Target, glutamyl-tRNA amidotransferase from a member of the Patescibacteria group (possibly one domain of the protein): MISETIQKQIHQAMKAKASLRLETLKMLSTALTNAEIAKKRVKLTEEEEIKVVKSEAKKRKDAIELYKKGEALDKAKKEELELKILEEYLPEEMAESELEKIVTETIQETGTNSIADMGKVMGAVMAKVAGKADGGRVSEIVKKKLR
Starting binder, an antibody Fv with its heavy (HC) and light (LC) variable domains: VH: EVQLQESGPSLVKPSQTLSLTCSVTGDSVEKNDWSWIRKFPGNKLEYMGYIWDDLHTYYHPSLKSRISITRDTSKNQHYLQLSSVTTEDTATYYCANLWRDYWGEGTLVTVSA VL: DIVLTQSPATLSVTPGDSVSLSCRASQSITNALHWYQQKSHESPRLLIKYAKMRASGIPSRFSGSGSGTDFTLSINSVETEDFGMYFCQQTWEEPYTFGGGTKLEIK

Co-folded model of the target and the binder:
């Protein structure tokens, strides 16, 4: 549970004088607390905590894109560093090379060879990745291999 | 945050073409696959078709002669056109992402003389 | 076309009850079955993807089971926010199709 350890991690960042990490973790702690208050004091599940972290990470991803468009590169870099810290709390996502291997092997195993087989390949791959890659990432690779 | 919003007429006359716009914010229309779904009175859902990032389209066979799904990257929008509508096309129309759980709010379109 | 048959059409329960909703496919679709919730005046919300995988942010009281032709959505201890329509969808083969829905309503 992130909420059980985050205060210790904030304290450690303070002792290490890691000011950006400290600010990021304080923002995450506030976001977790606000989500609990919205549930009328009901403790968040592990999945709900991860959803909060993903939401905070998404805000940084969106900000990075906007700052790069506006050529505010120092601000974009700060957001990238905050995003990296938040990603430490997220489940590890599958590497693209591993995902490509799974997709290629699944296509060979199922004997599929056309875009009409898209749904069949997606189901088989999604079972193998077991939540470590979202459907959008998987679909991009499957489309490439079936085209 | 990804948001989808349908827009277009709420009332269309029989034999006309229904044209709906899906406006996308928070993601790029050209980097995703998009679909249209409609919900009839009585809670029946129908998957109408989709458009991929490379413009490959699929249309439900019962609609193939009258449906078109297109996009415009400069406006970050995608579109549904359904020609020769009848009262049986009265439904709530949704745009959605094909592989992720992003749905528009839906727009009710009534086909009536 | 692959037909999905949902039963029951309506399920009346009291908050706290545990329920199961059925979806049966006219042919095997392996795991390519997804469950959606739709409350009044809202768009559909994905609950379960690929028969058993809970979507992001979905409470653990929702679970899915089954493969092939017979699928079940289970709600352990229904909460007041759970009332509404439930649809299954298959993405095994085009045209992708939906079930007729199950209405979960307060008793």
């Amino acid at each position: 549970m992130i909420s059980e350890t985050i205060q210790k991690q904030i304290h450690q960042a303070m002792k290490a004088k890691a000011s950006l990490r400290l600010e990021t973790l304080k923002m995450l702690s506030t976001a977790l607390t606000n989500a609990e208050i919205a549930k009328k004091r009901v403790k968040l599940t592990e999945e709900e905590e991860i959803k909060v972290v993903k939401s905070e990470a998404k805000k940084r991803k969106d900000a990075i894109e906007l700052y790069k468009k506006g050529e505010a590169l120092d601000k974009a870099k700060k957001e990238e560093l905050e995003l990296k810290i938040l990603e430490e709390y997220l489940p590890e996502e599958m590497a693209e090379s591993e995902l490509e291997k799974i997709v290629t092997e699944t296509i060979q195993e199922t004997g599929t060879n056309s875009i009409a087989d898209m749904g069949k390949v997606m189901g088989a791959v999604m079972a193998k990745v077991a939540g470590k890659a979202d459907g959008g990432r998987v679909s991009e690779i499957v489309k490439k291999k079936l085209r | 945050e990804v948001q989808l919003q349908e827009s277009g007429p709420s009332l269309v006359k029989p034999s006309q073409t229904l044209s709906l716009t899906c406006s996308v914010t928070g993601d790029s229309v050209e980097k995703n696959d998009w679909s249209w779904i409609r919900k009839f009175p009585g809670n029946k859902l129908e998957y109408m078709g989709y458009i991929w990032d490379d413009l490959h389209t699929y249309y439900h066979p019962s609609l193939k002669s009258r449906i078109s799904i297109t996009r415009d990257t400069s406006k970050n929008q995608h579109y549904l056109q359904l020609s020769s509508v009848t009262t049986e096309d009265t439904a709530t129309y949704y745009c959605a992402n094909l592989w992720r759980d992003y749905w528009g709010e839906g727009t009710l379109v009534t086909v009536s003389a | 076309d692959i037909v999905l048959t949902q039963s029951p059409a309506t399920l009346s329960v009291t908050p706290g009850d545990s329920v199961s909703l059925s979806c049966r496919a006219s042919q095997s679709i392996t795991n390519a079955l997804h469950w959606y919730q739709q409350k009044s005046h809202e768009s559909p919300r994905l609950l379960i993807k690929y028969a058993k995988m809970r979507a992001s942010g979905i409470p653990s009281r929702f679970s899915g089971s089954g493969s092939g032709t017979d699928f079940t959505l289970s709600i352990n201890s229904v909460e007041t926010e759970d009332f509404g329509m439930y649809f299954c969808q298959q993405t095994w083969e085009e045209p992708y199709t939906f079930g007729g829905g199950t209405k979960l309503e307060i008793k």

Residues were numbered sequentially along each chain. The binding effects described here were computed, as were the structures; none was measured.

The site lay on the target's helices around Met118 to Ala127 and Gly135 to Lys143, with loop residues Ile115, Ala116 and Arg147 at its edge. It combined basic side chains (Lys120, Lys143, Arg147), exposed methionines and several glycines. In the starting model, HC Asp33, Asp53 and Asp54 faced Lys143 and Arg147. HC Trp52 and His56 lay near Ile115, while HC Trp99 and Arg100 met the second helical stretch. LC Asn31, Tyr50 and Trp92 covered Gly123, Met126 and Lys120.

Each variant was compared with the parent sequence, meaning the best design up to that point.

**Variant 1: LC Y50R**

The substitution Y50R was made in CDR-L2 of LC. The parent Tyr50 rested against target Gly123 and Met126. The variant was strongly disfavored by the calculation, and the parent sequence was kept. No reliable pose was obtained for Arg50, so its contacts are unknown. A likely reason is that a charged side chain was a poor replacement for an aromatic ring beside methionine.

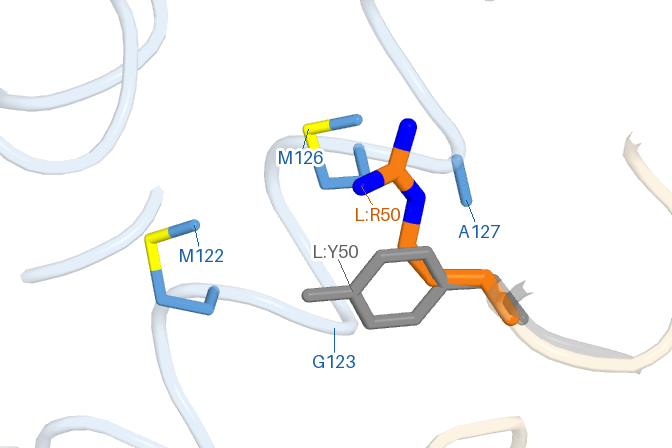
LC Y50R near target residues Met122, Gly123, Met126 and Ala127, with the old side chain in gray, the new one in orange and the target in blue, laid onto the earlier design's pose. The close-ups each come from a single predicted structure, whose polar contacts are dashed; the text follows the consensus of the predictions, so the two can differ.

**Variant 2: LC Y50L**

At the same LC position, Y50L replaced the tyrosine that touched target Gly123 and Met126. The variant underperformed the parent sequence in silico, which therefore stayed unchanged. Leu50 had no trustworthy modelled placement either. Leucine is hydrophobic but smaller and not aromatic, so hydrophobicity alone was probably not enough here.

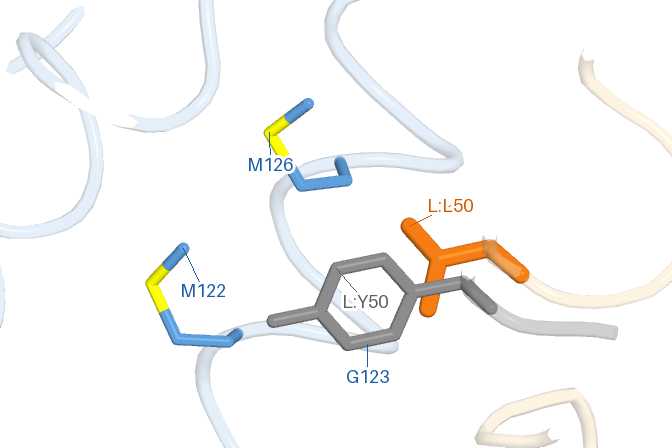
LC Y50L near target residues Met122, Gly123 and Met126.

**Variant 3: LC E93Y**

E93Y changed a residue in CDR-L3 of LC. The parent Glu93 made only marginal contact with target Lys120. Predicted binding was much weaker, and the substitution was not retained. The model gave no dependable pose for Tyr93. The new side chain was bulkier and lacked the negative charge that suits a lysine neighbor; either difference could have contributed.

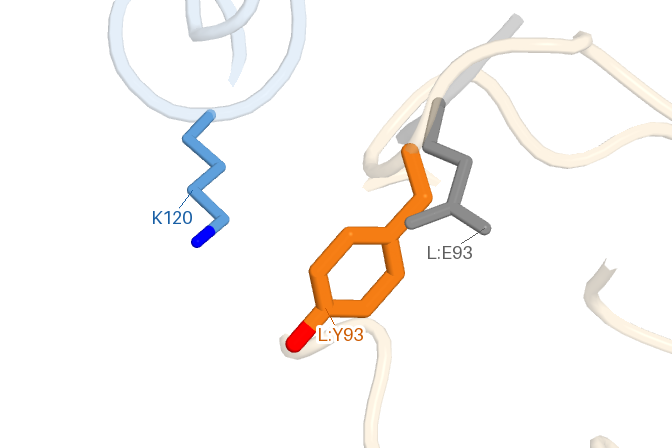
LC E93Y near target residue Lys120.

**Variant 4: HC R100N**

R100N altered CDR-H3 of HC. Arg100 formed a salt bridge with target Asp134 and lay against Gly136. The predicted effect was strongly negative, leaving the parent sequence in place. Asn100 could not be placed with confidence. Asparagine is shorter and uncharged, so it could not have replaced the salt bridge.

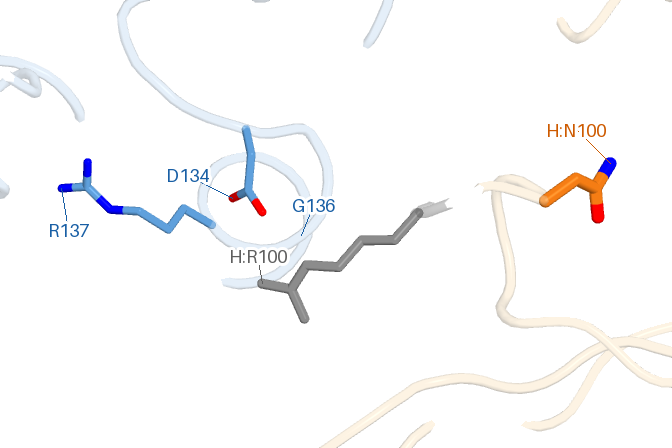
HC R100N near target residues Asp134, Gly136 and Arg137, laid onto the earlier design's pose.

**Variant 5: HC W99F**

W99F was made next to that arginine, also in CDR-H3 of HC. Trp99 contacted target Met118, Met122, Gly135 and Ser139, a broad set for one side chain. In silico, the variant fell far short of the parent sequence and was dropped. Phe99 had no confidently modelled pose. Phenylalanine keeps an aromatic ring but is smaller, which suggests that the size of tryptophan mattered.

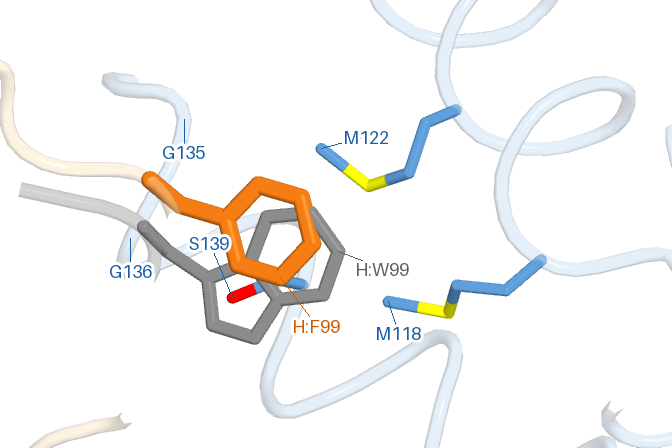
HC W99F near target residues Met118, Met122, Gly135, Gly136 and Ser139.

**Variant 6: HC R100K**

R100K returned to the HC arginine that paired with target Asp134 and lay against Gly136. The modelled interaction became weaker, and the parent sequence was kept. The deficit was smaller than with R100N, though Lys100 also lacked a reliable pose. Lysine preserves the positive charge, which may explain the milder loss, but charge alone did not appear to replace arginine.

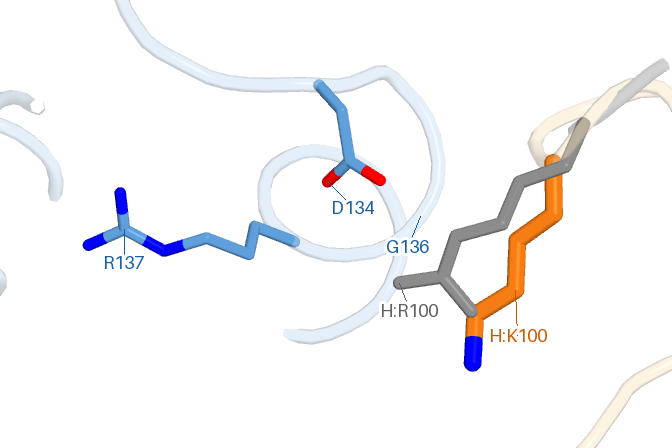
HC R100K near target residues Asp134, Gly136 and Arg137, laid onto the earlier design's pose.

**Variant 7: HC W52Y**

W52Y was made in CDR-H2 of HC. Trp52 contacted target Ile115, Met118 and Lys143. The variant outperformed the parent sequence in silico and became the new parent. Tyr52 kept the contacts with Ile115 and Lys143 but not the one with Met118. Elsewhere, LC Glu93 gained a salt bridge with target Lys120. The smaller aromatic side chain may have fitted this edge of the site better, although the distant gain could also have contributed.

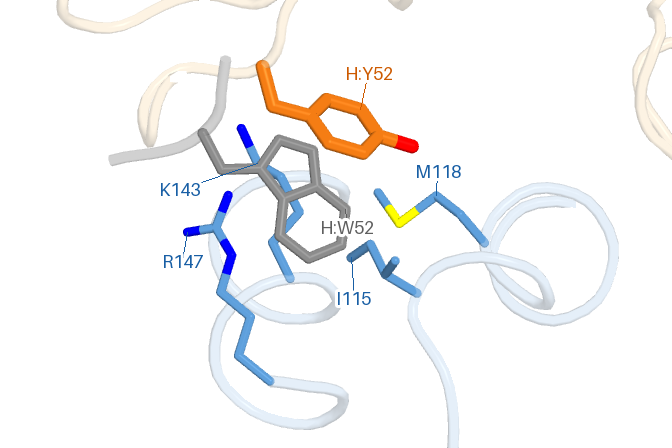
HC W52Y near target residues Ile115, Met118, Lys143 and Arg147.

**Variant 8: HC D54N**

D54N changed another CDR-H2 residue of HC. Asp54 both lay against target Arg147 and formed a salt bridge with it. Predicted binding was weaker, so the parent sequence, now carrying HC W52Y, was retained. Asn54 held no lasting contact with the target. Because asparagine is close to aspartate in size, the lost negative charge is the likeliest reason.

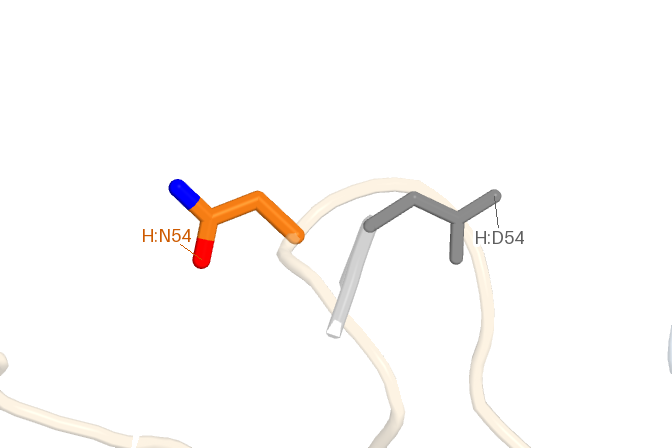
HC D54N, with the old binder laid onto the new pose and no target residue close enough to be drawn.

**Variant 9: LC S56A**

S56A was made in CDR-L2 of LC. Ser56 formed a hydrogen bond with target Glu47, away from the main helical site. The calculation showed essentially no change, and the substitution was not adopted. Ala56 stayed only loosely near Glu47. Alanine lacks the hydroxyl group, so that hydrogen bond probably added little to the predicted binding.

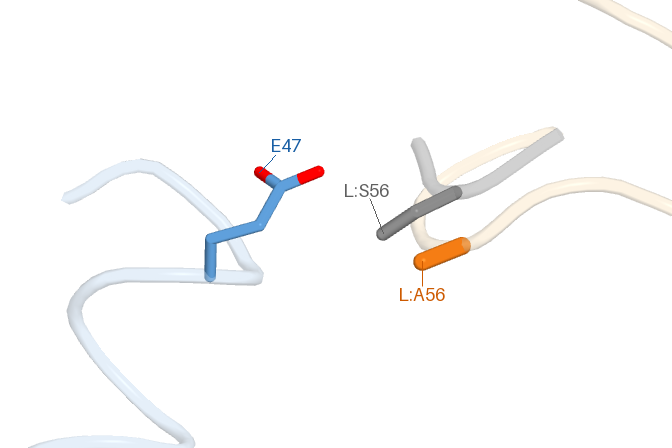
LC S56A near target residue Glu47.

**Variant 10: HC D33G**

D33G altered CDR-H1 of HC. Asp33 made close contact and a salt bridge with target Lys143. The variant was heavily disfavored by the calculation, and the parent sequence was unchanged. No pose around Gly33 could be trusted. Glycine has no side chain to offer the lysine, so the loss of the acidic group plausibly accounts for the result.

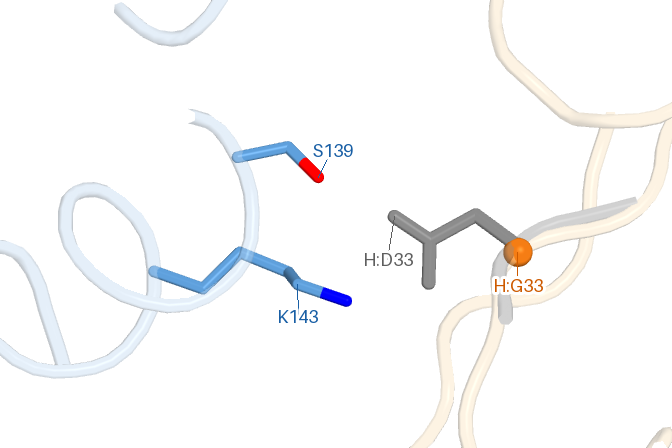
HC D33G near target residues Ser139 and Lys143, laid onto the earlier design's pose.

**Variant 11: LC A32V**

A32V was made in CDR-L1 of LC. Ala32 had no lasting contact with the target. Predicted binding was stronger, and the substitution was carried forward alongside HC W52Y. Val32 made light contact with target Gly119 and Gly123. Meanwhile, the contact of HC His56 with Ile115 and the salt bridge of LC Glu93 with Lys120 disappeared. Valine's slightly larger hydrophobic side chain may have filled space beside the glycines, but such light contacts explain the gain only in part.

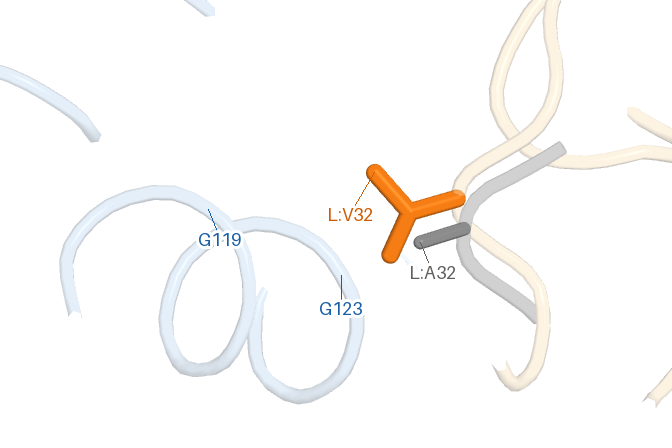
LC A32V near target residues Gly119 and Gly123.

**Variant 12: LC E93S**

E93S revisited the CDR-L3 position in LC. In the current parent sequence, Glu93 made only slight contact with target Lys120. The predicted effect was close to neutral, and the parent was kept. Ser93 had no lasting target contact. With so little contact to lose, a small polar residue was apparently tolerated, unlike the bulky tyrosine tried earlier.

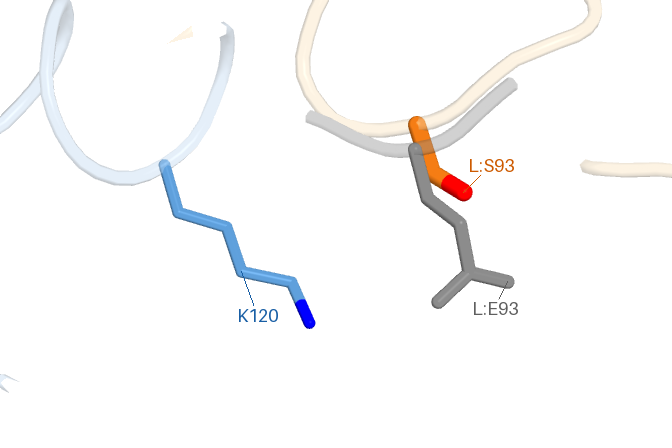
LC E93S near target residue Lys120.

**Variant 13: HC R100T**

R100T again replaced the CDR-H3 arginine of HC, which formed a salt bridge with target Asp134 and lay against Gly136. The modelled interaction became far weaker, and the substitution was rejected. Thr100 kept no stable contact with the target. Like asparagine, threonine is short and uncharged, which probably left the acidic neighbor without a partner.

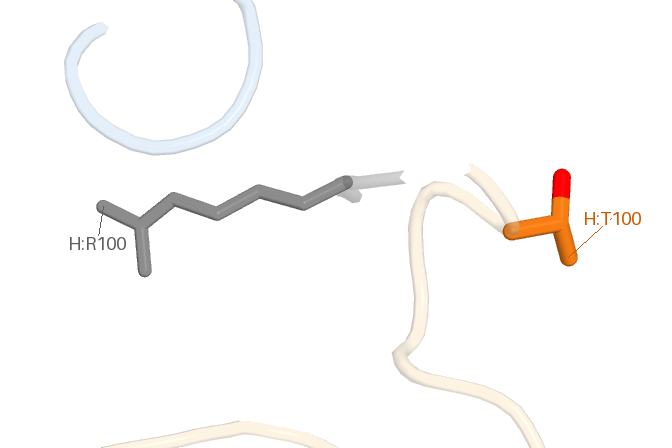
HC R100T, with the old binder laid onto the new pose and no target residue close enough to be drawn.

**Variant 14: HC D101F**

D101F was made beside Arg100 in CDR-H3 of HC. Asp101 had no lasting contact with the target. The variant was favored by the calculation over the parent sequence and replaced it. Phe101 did not touch the target either. Instead, HC His56 regained contact with Ile115, HC Trp99 reached Gly119, and HC Arg100 formed a hydrogen bond with the backbone of Gly136. The effect was therefore probably indirect, and the contacts do not show how Phe101 produced it.

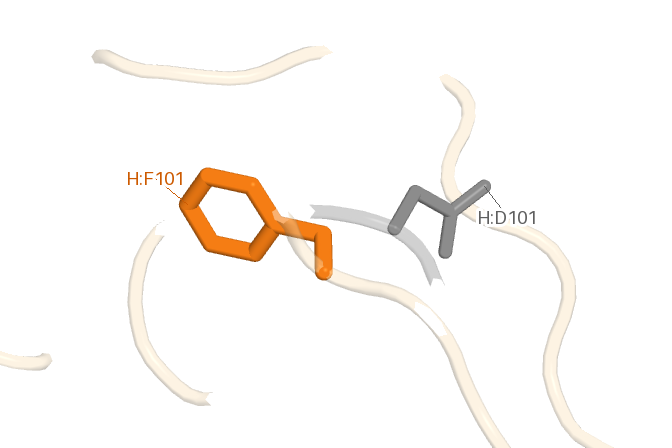
HC D101F, with the old binder laid onto the new pose and no target residue close enough to be drawn.

**Final sequence**

The best design combined HC W52Y, LC A32V and HC D101F. Its predicted binding was much stronger than that of the starting binder, and its interface was modelled with confidence. HC Arg100 now formed its salt bridge with target Glu140, and LC Glu93 again paired with Lys120.

Final binder, HC and LC: VH: EVQLQESGPSLVKPSQTLSLTCSVTGDSVEKNDWSWIRKFPGNKLEYMGYIYDDLHTYYHPSLKSRISITRDTSKNQHYLQLSSVTTEDTATYYCANLWRFYWGEGTLVTVSA VL: DIVLTQSPATLSVTPGDSVSLSCRASQSITNVLHWYQQKSHESPRLLIKYAKMRASGIPSRFSGSGSGTDFTLSINSVETEDFGMYFCQQTWEEPYTFGGGTKLEIK

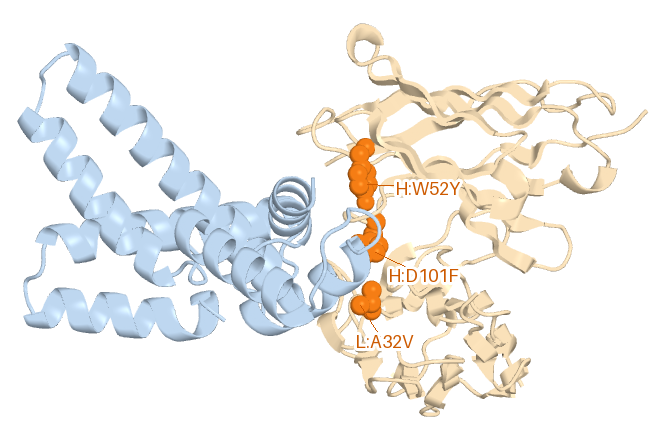
The whole final complex, with the target in pale blue, the binder in pale orange and the side chains that differ from the start as orange spheres.

**What this target favored in a binder**

The predictions favored acidic HC side chains facing the target's basic edge. Asp33 served Lys143 and Asp54 served Arg147, and neutral replacements at both positions were disfavored. HC Asp53 contacted both basic residues but was never varied, so its importance was not tested.

In CDR-H3, the calculation favored a large aromatic residue at HC 99, against the methionines and nearby small residues, and arginine at HC 100. Lysine at HC 100 cost less than asparagine or threonine, but none matched arginine. At HC 52, tyrosine was preferred to tryptophan, so the largest aromatic was not best everywhere.

On LC, tyrosine at position 50 suited the surface around Gly123 and Met126 better than arginine or leucine did. A modest hydrophobic residue at LC 32 was favored beside the glycines. LC 93 accepted glutamate or serine but not tyrosine, while the hydrogen bond from LC Ser56 appeared dispensable.

The predictions therefore advise against removing the acidic groups at HC 33 and 54, shortening or neutralizing HC Arg100, shrinking HC Trp99, or placing a charge at LC 50. The benefit of HC D101F suggests that residues without target contact also deserve testing, though its cause remains unresolved.